# An antibody Fv against a putative nucleotidyltransferase domain

An arginine projects from a helix of the target and meets three side chains of one antibody loop: a tyrosine, a glutamate and an aspartate. It belongs to a putative nucleotidyltransferase substrate binding domain-containing protein from Actinomycetes. All structures and binding effects here are model predictions, not experimental findings.

Target sequence: MEHSGEHRGRLDLKAGGLVPIASLGRWIAVVSGDDRGSTVTRLRRGEQAGLLTVDETETLVRAFEYVYGLVLGREIEAIRAGDTAATTWIAPNQLDTLTRRYLREAFRAVAEVQNRLDGEWVARLS

Starting Fv: VH: QITLKESGPTLVKPTQTLTLTCTFSGFSLSGGYDSVSWIRQPPGKALEWLASIYSEGDTYNNPSLKSRLTVTKDTSKNQVVLTMTNMDPVDTATYYCARYWFDLDTDRRKGVWGQGTLVTVSS VL: DIQMTQSPSSLSTSVGDRVTITCRASQGIKNNLAWYQQKPGKAPKLLIYAASNLQSGVASRFSGSGSGTDFTFTISSLQPEDVATYFCQQYYLTPLTFGQGTKLEIK

Folding the sequences together gives this model.
């Protein structure tokens, strides 16, 4: 959540939503040695390699696709309106209750997986 | 009403290629986060997950059978096709297709199975 | 791969008896465990998901418990229509794997 500036009290859907999930996909690509494909393909590959649980993968894929659709929809509306200052920032109250829970669960899944992968790398080096 | 039905040959000879089709209704594999999977059950034995295909087009093949399995979809026909090469008598089993999805309303993972089709591999 | 070990492999008991079937995972799977019932000639039917949650439309005599590696499936009072094979399944990590099954019969 942004605490200062013109976006105070808002969430950046791209930086706060898409980037964390895409970054996890990049981590999976590095660990698996296969950097091909989209973020969704990388997440599926992570599941198949045992790096993500089935539930984590479904949560992350659903969240990524949903947030991507929100970002794309807002960018299309901005182009049609000629608004070059439009952004991907959104007030949390512009999201329905289910969507907010969904994003929260996705961010928990990202954090939990990142912590697990970091711990596994440390153990392997010791 | 979600339904899935397996179709294809019930008898194949050793070394032949098996092609099974799953025809479904009540959902579309072109959107959402759905998958269709193939599972088999040899007589008197445990179920075995064979392959999955996801709405975005990604696939999973069981590593123990990876080189023998191909799964494809035809979204316009609501069909998923399993191809399994070099059939052997140990591959005799009932073959099921199933849809798995996450139900947002109940916060549950769900699955619906077809009735299954018995495939016998013998000379 | 996560191995699922069921016990017992078969069980013969009387109508009205309490039935207990156990399932052990080769590693922790949290509560990502399902129980299925399969009657002869039919596809498996989901009874319990998330180790303890009863699927809609399933009789209340069925229950499940456990987390981590050790799970229990219980029929509180066996009925004639419960004759079936019962399977646990983990859905924690791919590949999804099943227990070998427990064949339940009535004496």
């Amino acid at each position: 959540m942004e605490h200062s500036g013109e976006h105070r009290g808002r969430l950046d859907l791209k930086a706060g939503g898409l980037v964390p999930i895409a970054s996890l996909g990049r981590w999976i690509a590095v660990v698996s040695g296969d950097d091909r494909g989209s973020t969704v393909t990388r997440l599926r590959r992570g599941e198949q390699a045992g790096l993500l649980t089935v539930d984590e993968t479904e949560t992350l894929v659903r969240a990524f696709e949903y947030v991507y659709g929100l970002v794309l929809g807002r960018e299309i509306e901005a182009i049609r309106a000629g608004d070059t200052a439009a952004t991907t920032w959104i007030a949390p109250n512009q999201l329905d209750t289910l969507t907010r829970r969904y994003l929260r669960e996705a961010f928990r899944a990202v954090a939990e997986v990142q912590n697990r992968l970091d711990g596994e790398w440390v153990a392997r080096l010791s | 009403q979600i339904t899935l039905k397996e179709s294809g040959p019930t008898l194949v000879k050793p070394t032949q290629t098996l092609t099974l089709t799953c025809t479904f209704s009540g959902f579309s594999l072109s959107g959402g986060y759905d998958s269709v999977s193939w599972i088999r059950q040899p007589p008197g034995k445990a179920l075995e997950w064979l392959a999955s295909i996801y709405s975005e087009g990604d696939t999973y093949n069981n590593p123990s059978l990876k080189s023998r399995l191909t799964v494809t979809k035809d979204t316009s026909k609501n069909q998923v096709v399993l191809t399994m090469t070099n059939m052997d008598p140990v591959d005799t089993a009932t073959y099921y297709c199933a849809r798995y999805w996450f139900d947002l309303d109940t916060d549950r993972r769900k699955g619906v199975w077809g009735q299954g089709t018995l495939v016998t591999v013998s000379s | 791969d996560i191995q699922m070990t069921q016990s017992p492999s078969s069980l013969s008991t009387s109508v009205g008896d309490r039935v207990t079937i156990t399932c052990r995972a080769s590693q922790g799977i949290k509560n990502n465990l399902a129980w299925y019932q399969q009657k002869p000639g039919k596809a498996p039917k989901l009874l319990i998901y998330a180790a303890s949650n009863l699927q809609s439309g399933v009789a209340s005599r069925f229950s499940g418990s456990g987390s981590g590696t050790d799970f229990t499936f219980t029929i509180s009072s066996l009925q004639p229509e419960d004759v079936a094979t019962y399977f646990c399944q983990q859905y924690y990590l791919t590949p999804l794997t099943f227990g070998q099954g427990t064949k339940l019969e009535i004496k």

Numbering runs sequentially along each chain. Antibody residues are marked heavy or light; the rest, including that arginine, R44, are the target's. Each round modifies the best design so far, the incumbent.

## The aromatic contacts and CDR-L3

Round 1 tries heavy Y54->E + heavy F102->E + light Y92->S. These rings rest against R44, R62 and T53 respectively, and light Y92 shares a backbone hydrogen bond with V54. What the replacements produce is far weaker predicted binding. No reliable pose emerges, but acids apparently cannot stand in for these rings as a set, even opposite arginines.

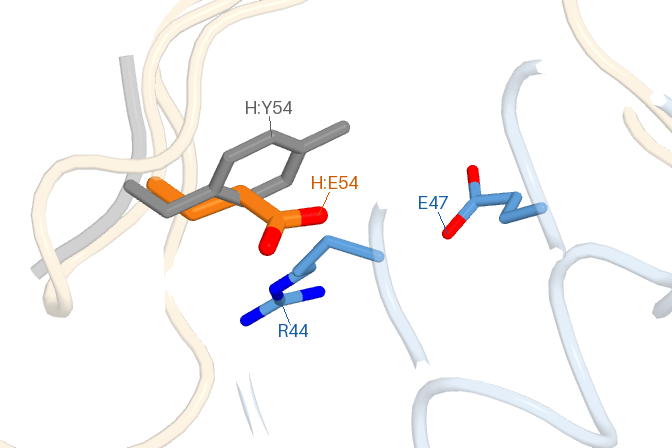
Heavy Y54->E near R44 and E47, with the old side chain gray, the new one orange and target residues blue. Here and below, any dashes link polar atoms that lie close in one sampled model; only those that persist from model to model count as bonds in the text.

Round 2 makes heavy Y33->A + light Y92->G + light L96->I. Heavy Y33 lies against V61, R62 and E65, light Y92 covers T53, and light L96 grazes V54. Prediction places the variant far below the incumbent. Its geometry is uncertain; removing two tyrosines plausibly costs too much contact surface.

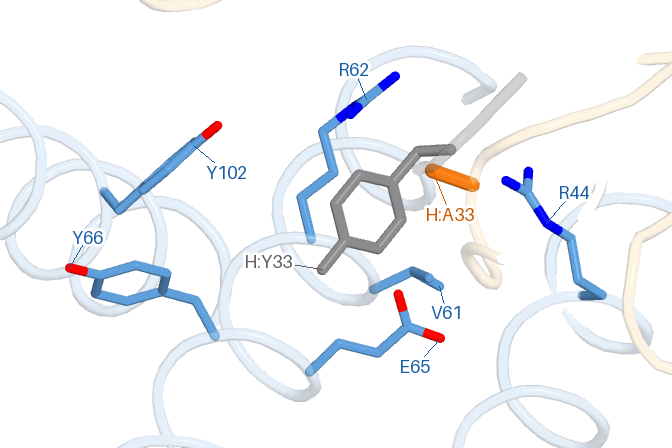
Heavy Y33->A among R44, V61, R62, E65 and Y66.

Round 3 tests light N32->S + light Y92->D + light L93->S. The asparagine hydrogen-bonds to D55, the tyrosine meets T53 and V54, and the leucine touches G50 and T53. In the model, the combination appears severely detrimental to binding. The variant cannot be placed reliably, but short polar side chains probably cover this target loop poorly.

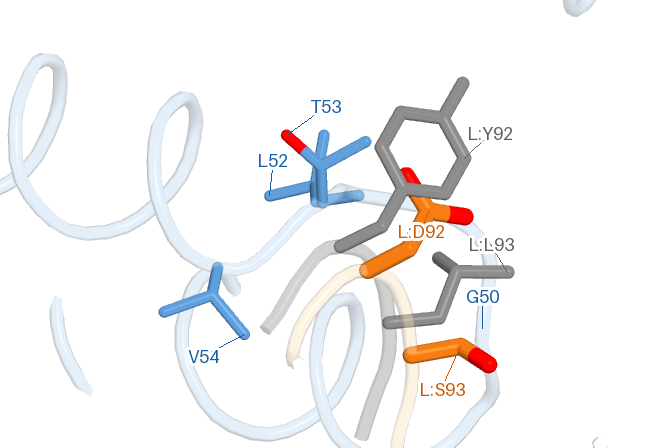
Light Y92->D + light L93->S beside G50, L52, T53 and V54.

Round 4, heavy Y54->N + heavy F102->I, exchanges the rings on R44 and R62. Basically, this pushes predicted binding sharply downward, and the starting design stays. There is no dependable pose to inspect. With the light chain intact, the loss suggests that at least one ring matters, perhaps because a flat aromatic face suits arginine's planar tip.

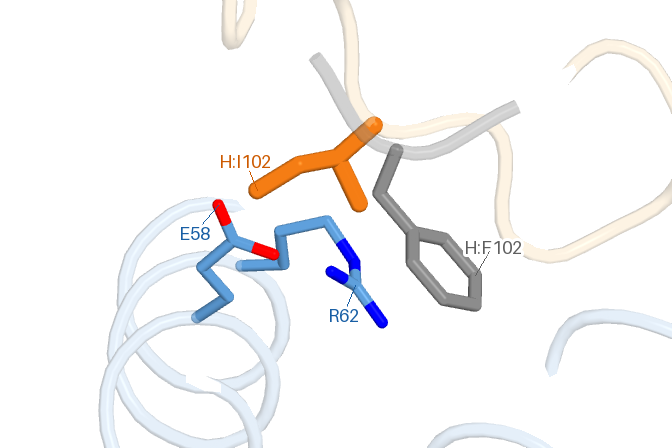
Heavy F102->I near E58 and R62.

## The L98 patch and the surface around E47

Round 5 introduces heavy G31->R + heavy L104->Y + light T94->R. The glycine has no lasting contact, the leucine leans on L98, and the threonine hydrogen-bonds to E47. The predicted outcome against the incumbent is a gain, and all three replacements carry forward.

Heavy Y104 spans R62, L98 and Y102, light R94 forms a salt bridge with E47, and heavy R31 finds no regular partner. A close approach between two acids, heavy D107 and the target's E105, also disappears. Broader packing and better charge pairing probably help, though their shares cannot be separated.

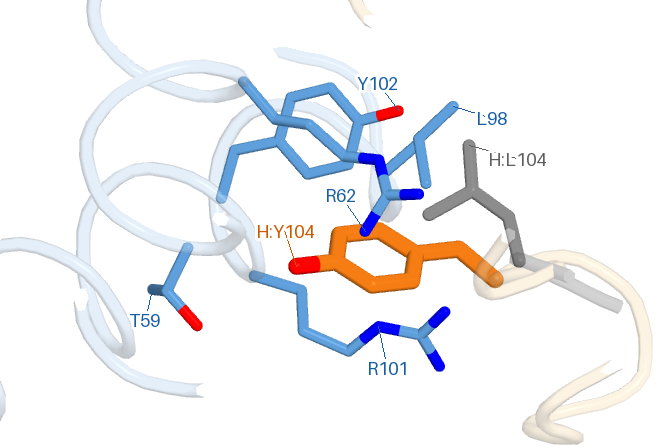
Heavy L104->Y among R62, L98, R101 and Y102.

Round 6 tries heavy Y104->Q + light Y92->D + light R94->N, altering the rings on L98 and T53 and the bridge to E47. With these in place, modelled binding falls steeply. The new contacts are unresolved; disturbing three patches at once is the likely cause.

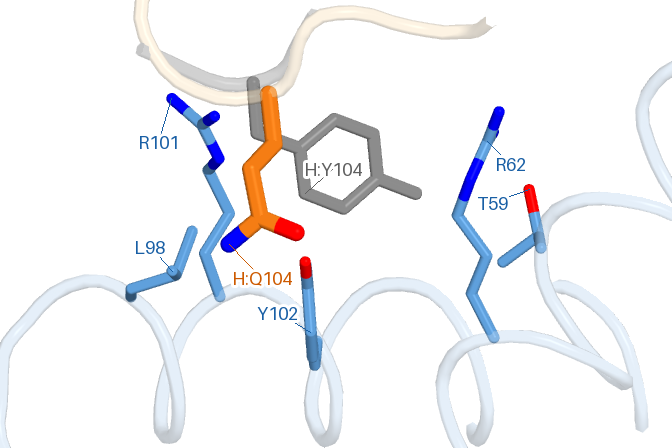
Heavy Y104->Q near R62, L98 and Y102.

Round 7 pairs heavy D105->G + light L93->D. The aspartate lacks a consistent partner, while the leucine rests on T53. What the pair produces is much weaker predicted binding. Heavy G105 only brushes L98, and light D93 skims V54. The antibody shifts, and despite new hydrogen bonds elsewhere, heavy E56 loses its salt bridge to R44 and heavy D58 its hydrogen bond to T41. Either lost nonpolar packing or a more flexible CDR-H3 could be responsible.

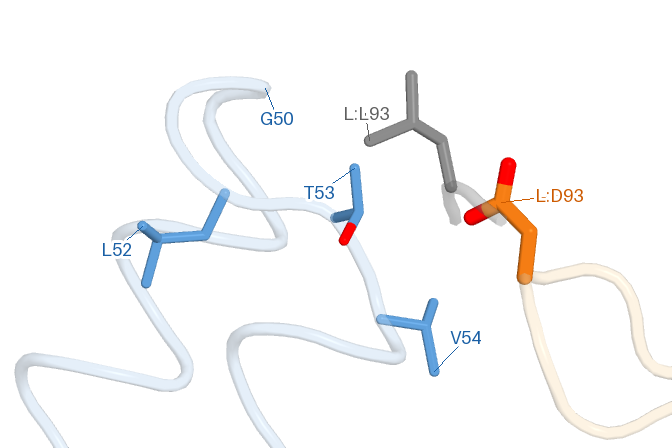
Light L93->D beside G50, L52, T53 and V54.

Round 8 makes heavy Y60->I + heavy Y104->L + light R94->T, changing a ring on Q48 and restoring the starting residues opposite L98 and E47. Prediction places it about level with the incumbent, which stays. Heavy I60 reaches both E47 and Q48, and the heavy N61 backbone bonds to Q48. Heavy L104 meets R62 and Y102, while light T94 bonds to the E47 backbone. A closer fit around Q48 may offset the reversions and a lost bridge from heavy R109 to E58.

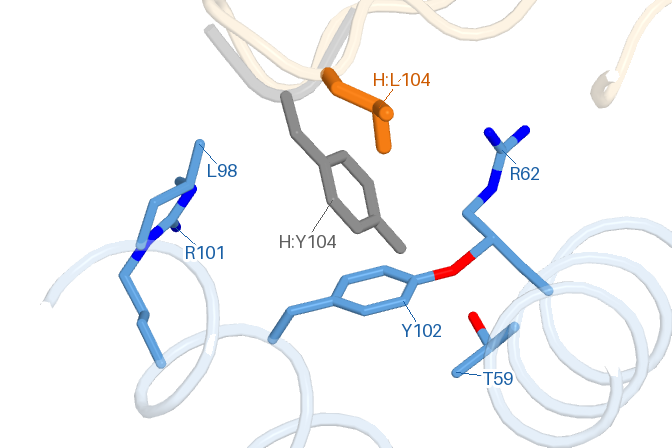
Heavy Y104->L near R62, L98 and Y102.

Round 9 tests heavy Y104->V + light Y91->K. The first tyrosine covers R62, L98 and Y102; the second just reaches V54 and D55. The pair appears highly detrimental to computed binding. No trustworthy pose results. Valine may be too short for its patch, or lysine may fit poorly among the antibody's loops.

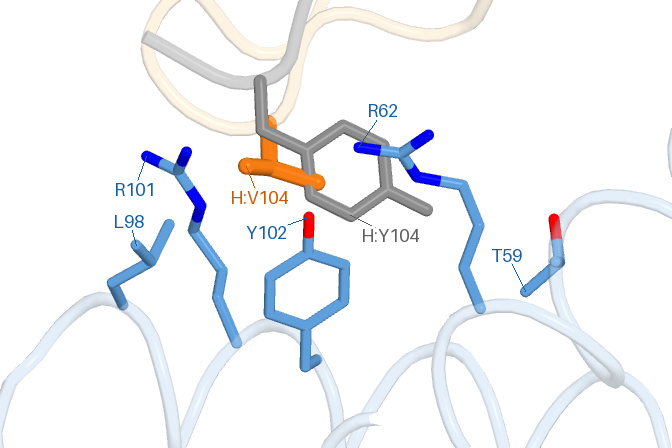
Heavy Y104->V near R62, L98 and Y102.

Round 10 brings heavy Y33->G + heavy Y104->F + light R94->L, at residues contacting R62, the L98 patch and E47 respectively. Basically, predicted binding goes almost nowhere, and the incumbent remains. Heavy G33 makes only glancing contacts, but the heavy G32 backbone bonds to E65. Heavy F104 keeps L98 and Y102, and light L94 lies against E47, Q48 and V54. These contacts seem to compensate for lost salt bridges to E47 and E58.

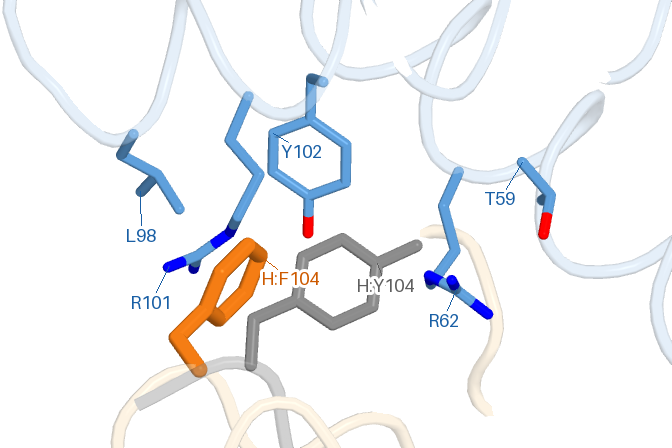
Heavy Y104->F near R62, L98 and Y102.

## The R44 helix and CDR-H2

Round 11 tries heavy D58->L + heavy T59->L + light Y91->R. The aspartate hydrogen-bonds to T41 and lies against R44; the threonine grazes Q48, and the tyrosine V54 and D55. The predicted outcome against the incumbent is a large loss. Heavy L58 retains only R44, heavy L59 has no persistent contact, and light R91 stays marginal. CDR-H3 gains contacts, but heavy Y54 leaves R44, heavy E56 leaves V40, and light N32 loses its bond to D55. A loosened hold on the R44 helix probably contributes.

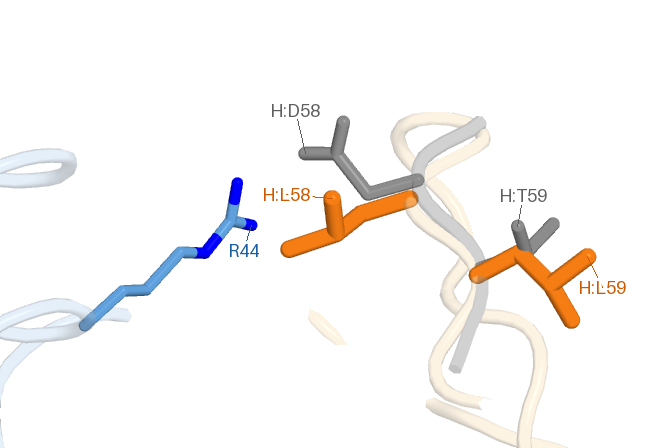
Heavy D58->L + heavy T59->L beside R44.

Round 12 makes heavy Y33->F + heavy D58->K + heavy R109->Y, affecting packing on R62, the bond to T41 and the bridge to E58. With these in place, predicted binding falls sharply. The pose is uncertain, but lysine near R44 would invite repulsion, and tyrosine cannot balance the charge of E58.

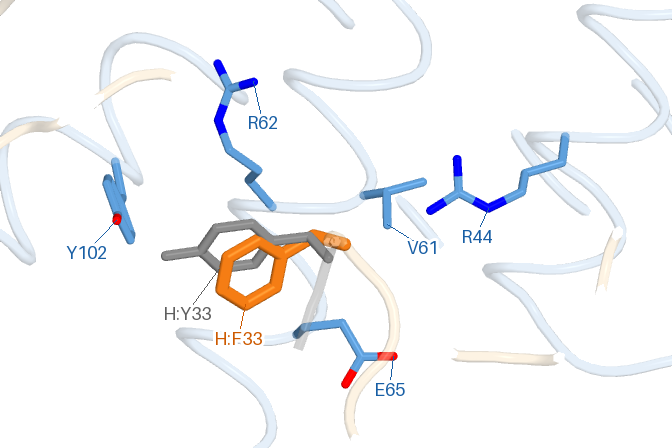
Heavy Y33->F among R44, V61, R62 and E65.

Round 13 pairs heavy Y60->L + heavy Y100->F. The former tyrosine touches Q48, while the latter has no stable target contact. What this produces is tighter predicted binding, and both replacements join the incumbent.

Heavy L60 fits against R44, E47 and Q48, the heavy N61 backbone bonds to Q48, and light R94 adds contact with V54. Heavy F100 remains unengaged. The resemblance to round 8 suggests that a branched aliphatic residue suits the carbon stems of these polar side chains, although an indirect contribution from heavy F100 remains possible.

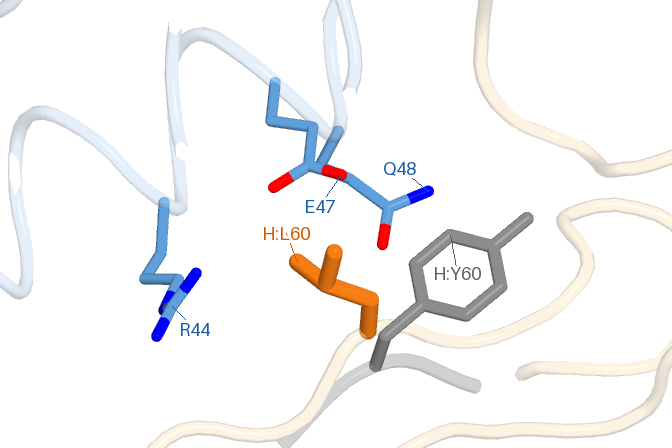
Heavy Y60->L beside R44, E47 and Q48.

Round 14 tests heavy E56->F + heavy D58->W + heavy F102->Y. The glutamate touches V40 and pairs with R44, the aspartate bonds to T41, and the phenylalanine skims E58, R62 and R101. Prediction places the variant below the incumbent. Heavy F56 finds no lasting partner, heavy W58 rests on T41 without a hydrogen bond, and heavy Y102 stays peripheral. New backbone bonds from heavy G32 apparently cannot repay the removal of two acids beside R44.

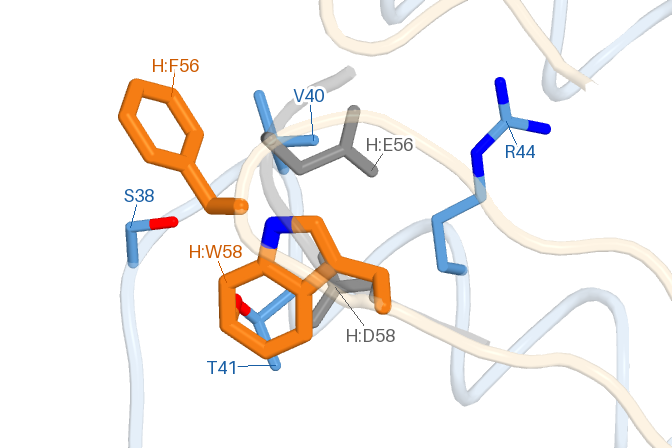
Heavy E56->F + heavy D58->W near S38, V40, T41 and R44.

## The charged surface beneath CDR-H3

Round 15 introduces heavy G32->A + heavy Y104->R + heavy R109->K. The glycine brushes E65. The tyrosine now covers R62, L98, R101 and Y102 and hydrogen-bonds to E105, while the arginine bridges D55 and E58. The set appears largely inconsequential for predicted binding and is not kept. Heavy K109 preserves both bridges. Heavy R104 still lies on L98 and Y102 but approaches the like charges of R62 and R101, a cost perhaps balanced by a backbone bond from heavy A32 to R44.

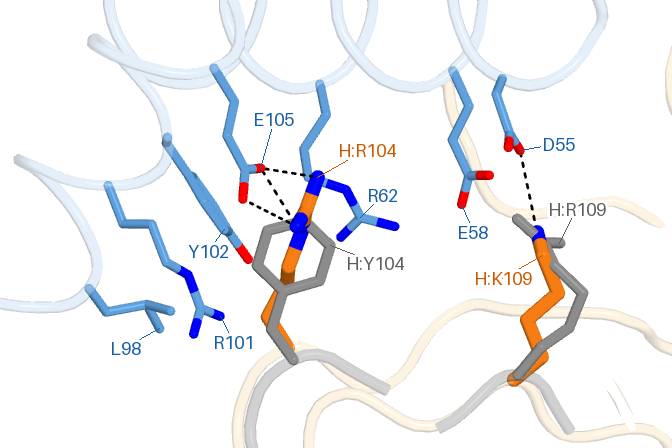
Heavy Y104->R + heavy R109->K among D55, E58, R62, L98, R101 and Y102.

## The whole interface

The best design carries heavy G31->R + heavy Y60->L + heavy Y100->F + heavy L104->Y + light T94->R. It is predicted to bind far better than the starting Fv, with moderate confidence in the modelled interface.

Final Fv: VH: QITLKESGPTLVKPTQTLTLTCTFSGFSLSRGYDSVSWIRQPPGKALEWLASIYSEGDTLNNPSLKSRLTVTKDTSKNQVVLTMTNMDPVDTATYYCARFWFDYDTDRRKGVWGQGTLVTVSS VL: DIQMTQSPSSLSTSVGDRVTITCRASQGIKNNLAWYQQKPGKAPKLLIYAASNLQSGVASRFSGSGSGTDFTFTISSLQPEDVATYFCQQYYLRPLTFGQGTKLEIK

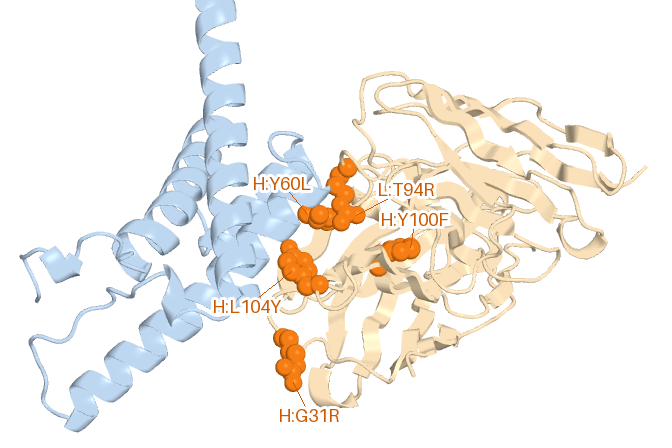
The final complex, with the target pale blue, the antibody pale orange and replaced side chains as orange spheres.

Along the R44 helix, the predictions favor a ring at heavy 54, acids at heavy 56 and 58, and a branched aliphatic residue at heavy 60. The L98 patch takes a sizeable side chain at heavy 104: tyrosine makes the widest contacts, though leucine, phenylalanine and arginine occur in designs that hold level. D55 and E58 suit a positive charge at heavy 109, and D55 a hydrogen-bond donor at light 32. The T53 loop suits an aromatic at light 92 and a nonpolar residue at light 93, while light 94 can meet E47 through charge, hydrogen bonding or packing.

The predictions disfavor stripping several rings together, removing the acids beside R44, putting short polar residues at light 92 or 93, and placing a positive charge at light 91. Because every round combines replacements, each of these single-position preferences remains an inference.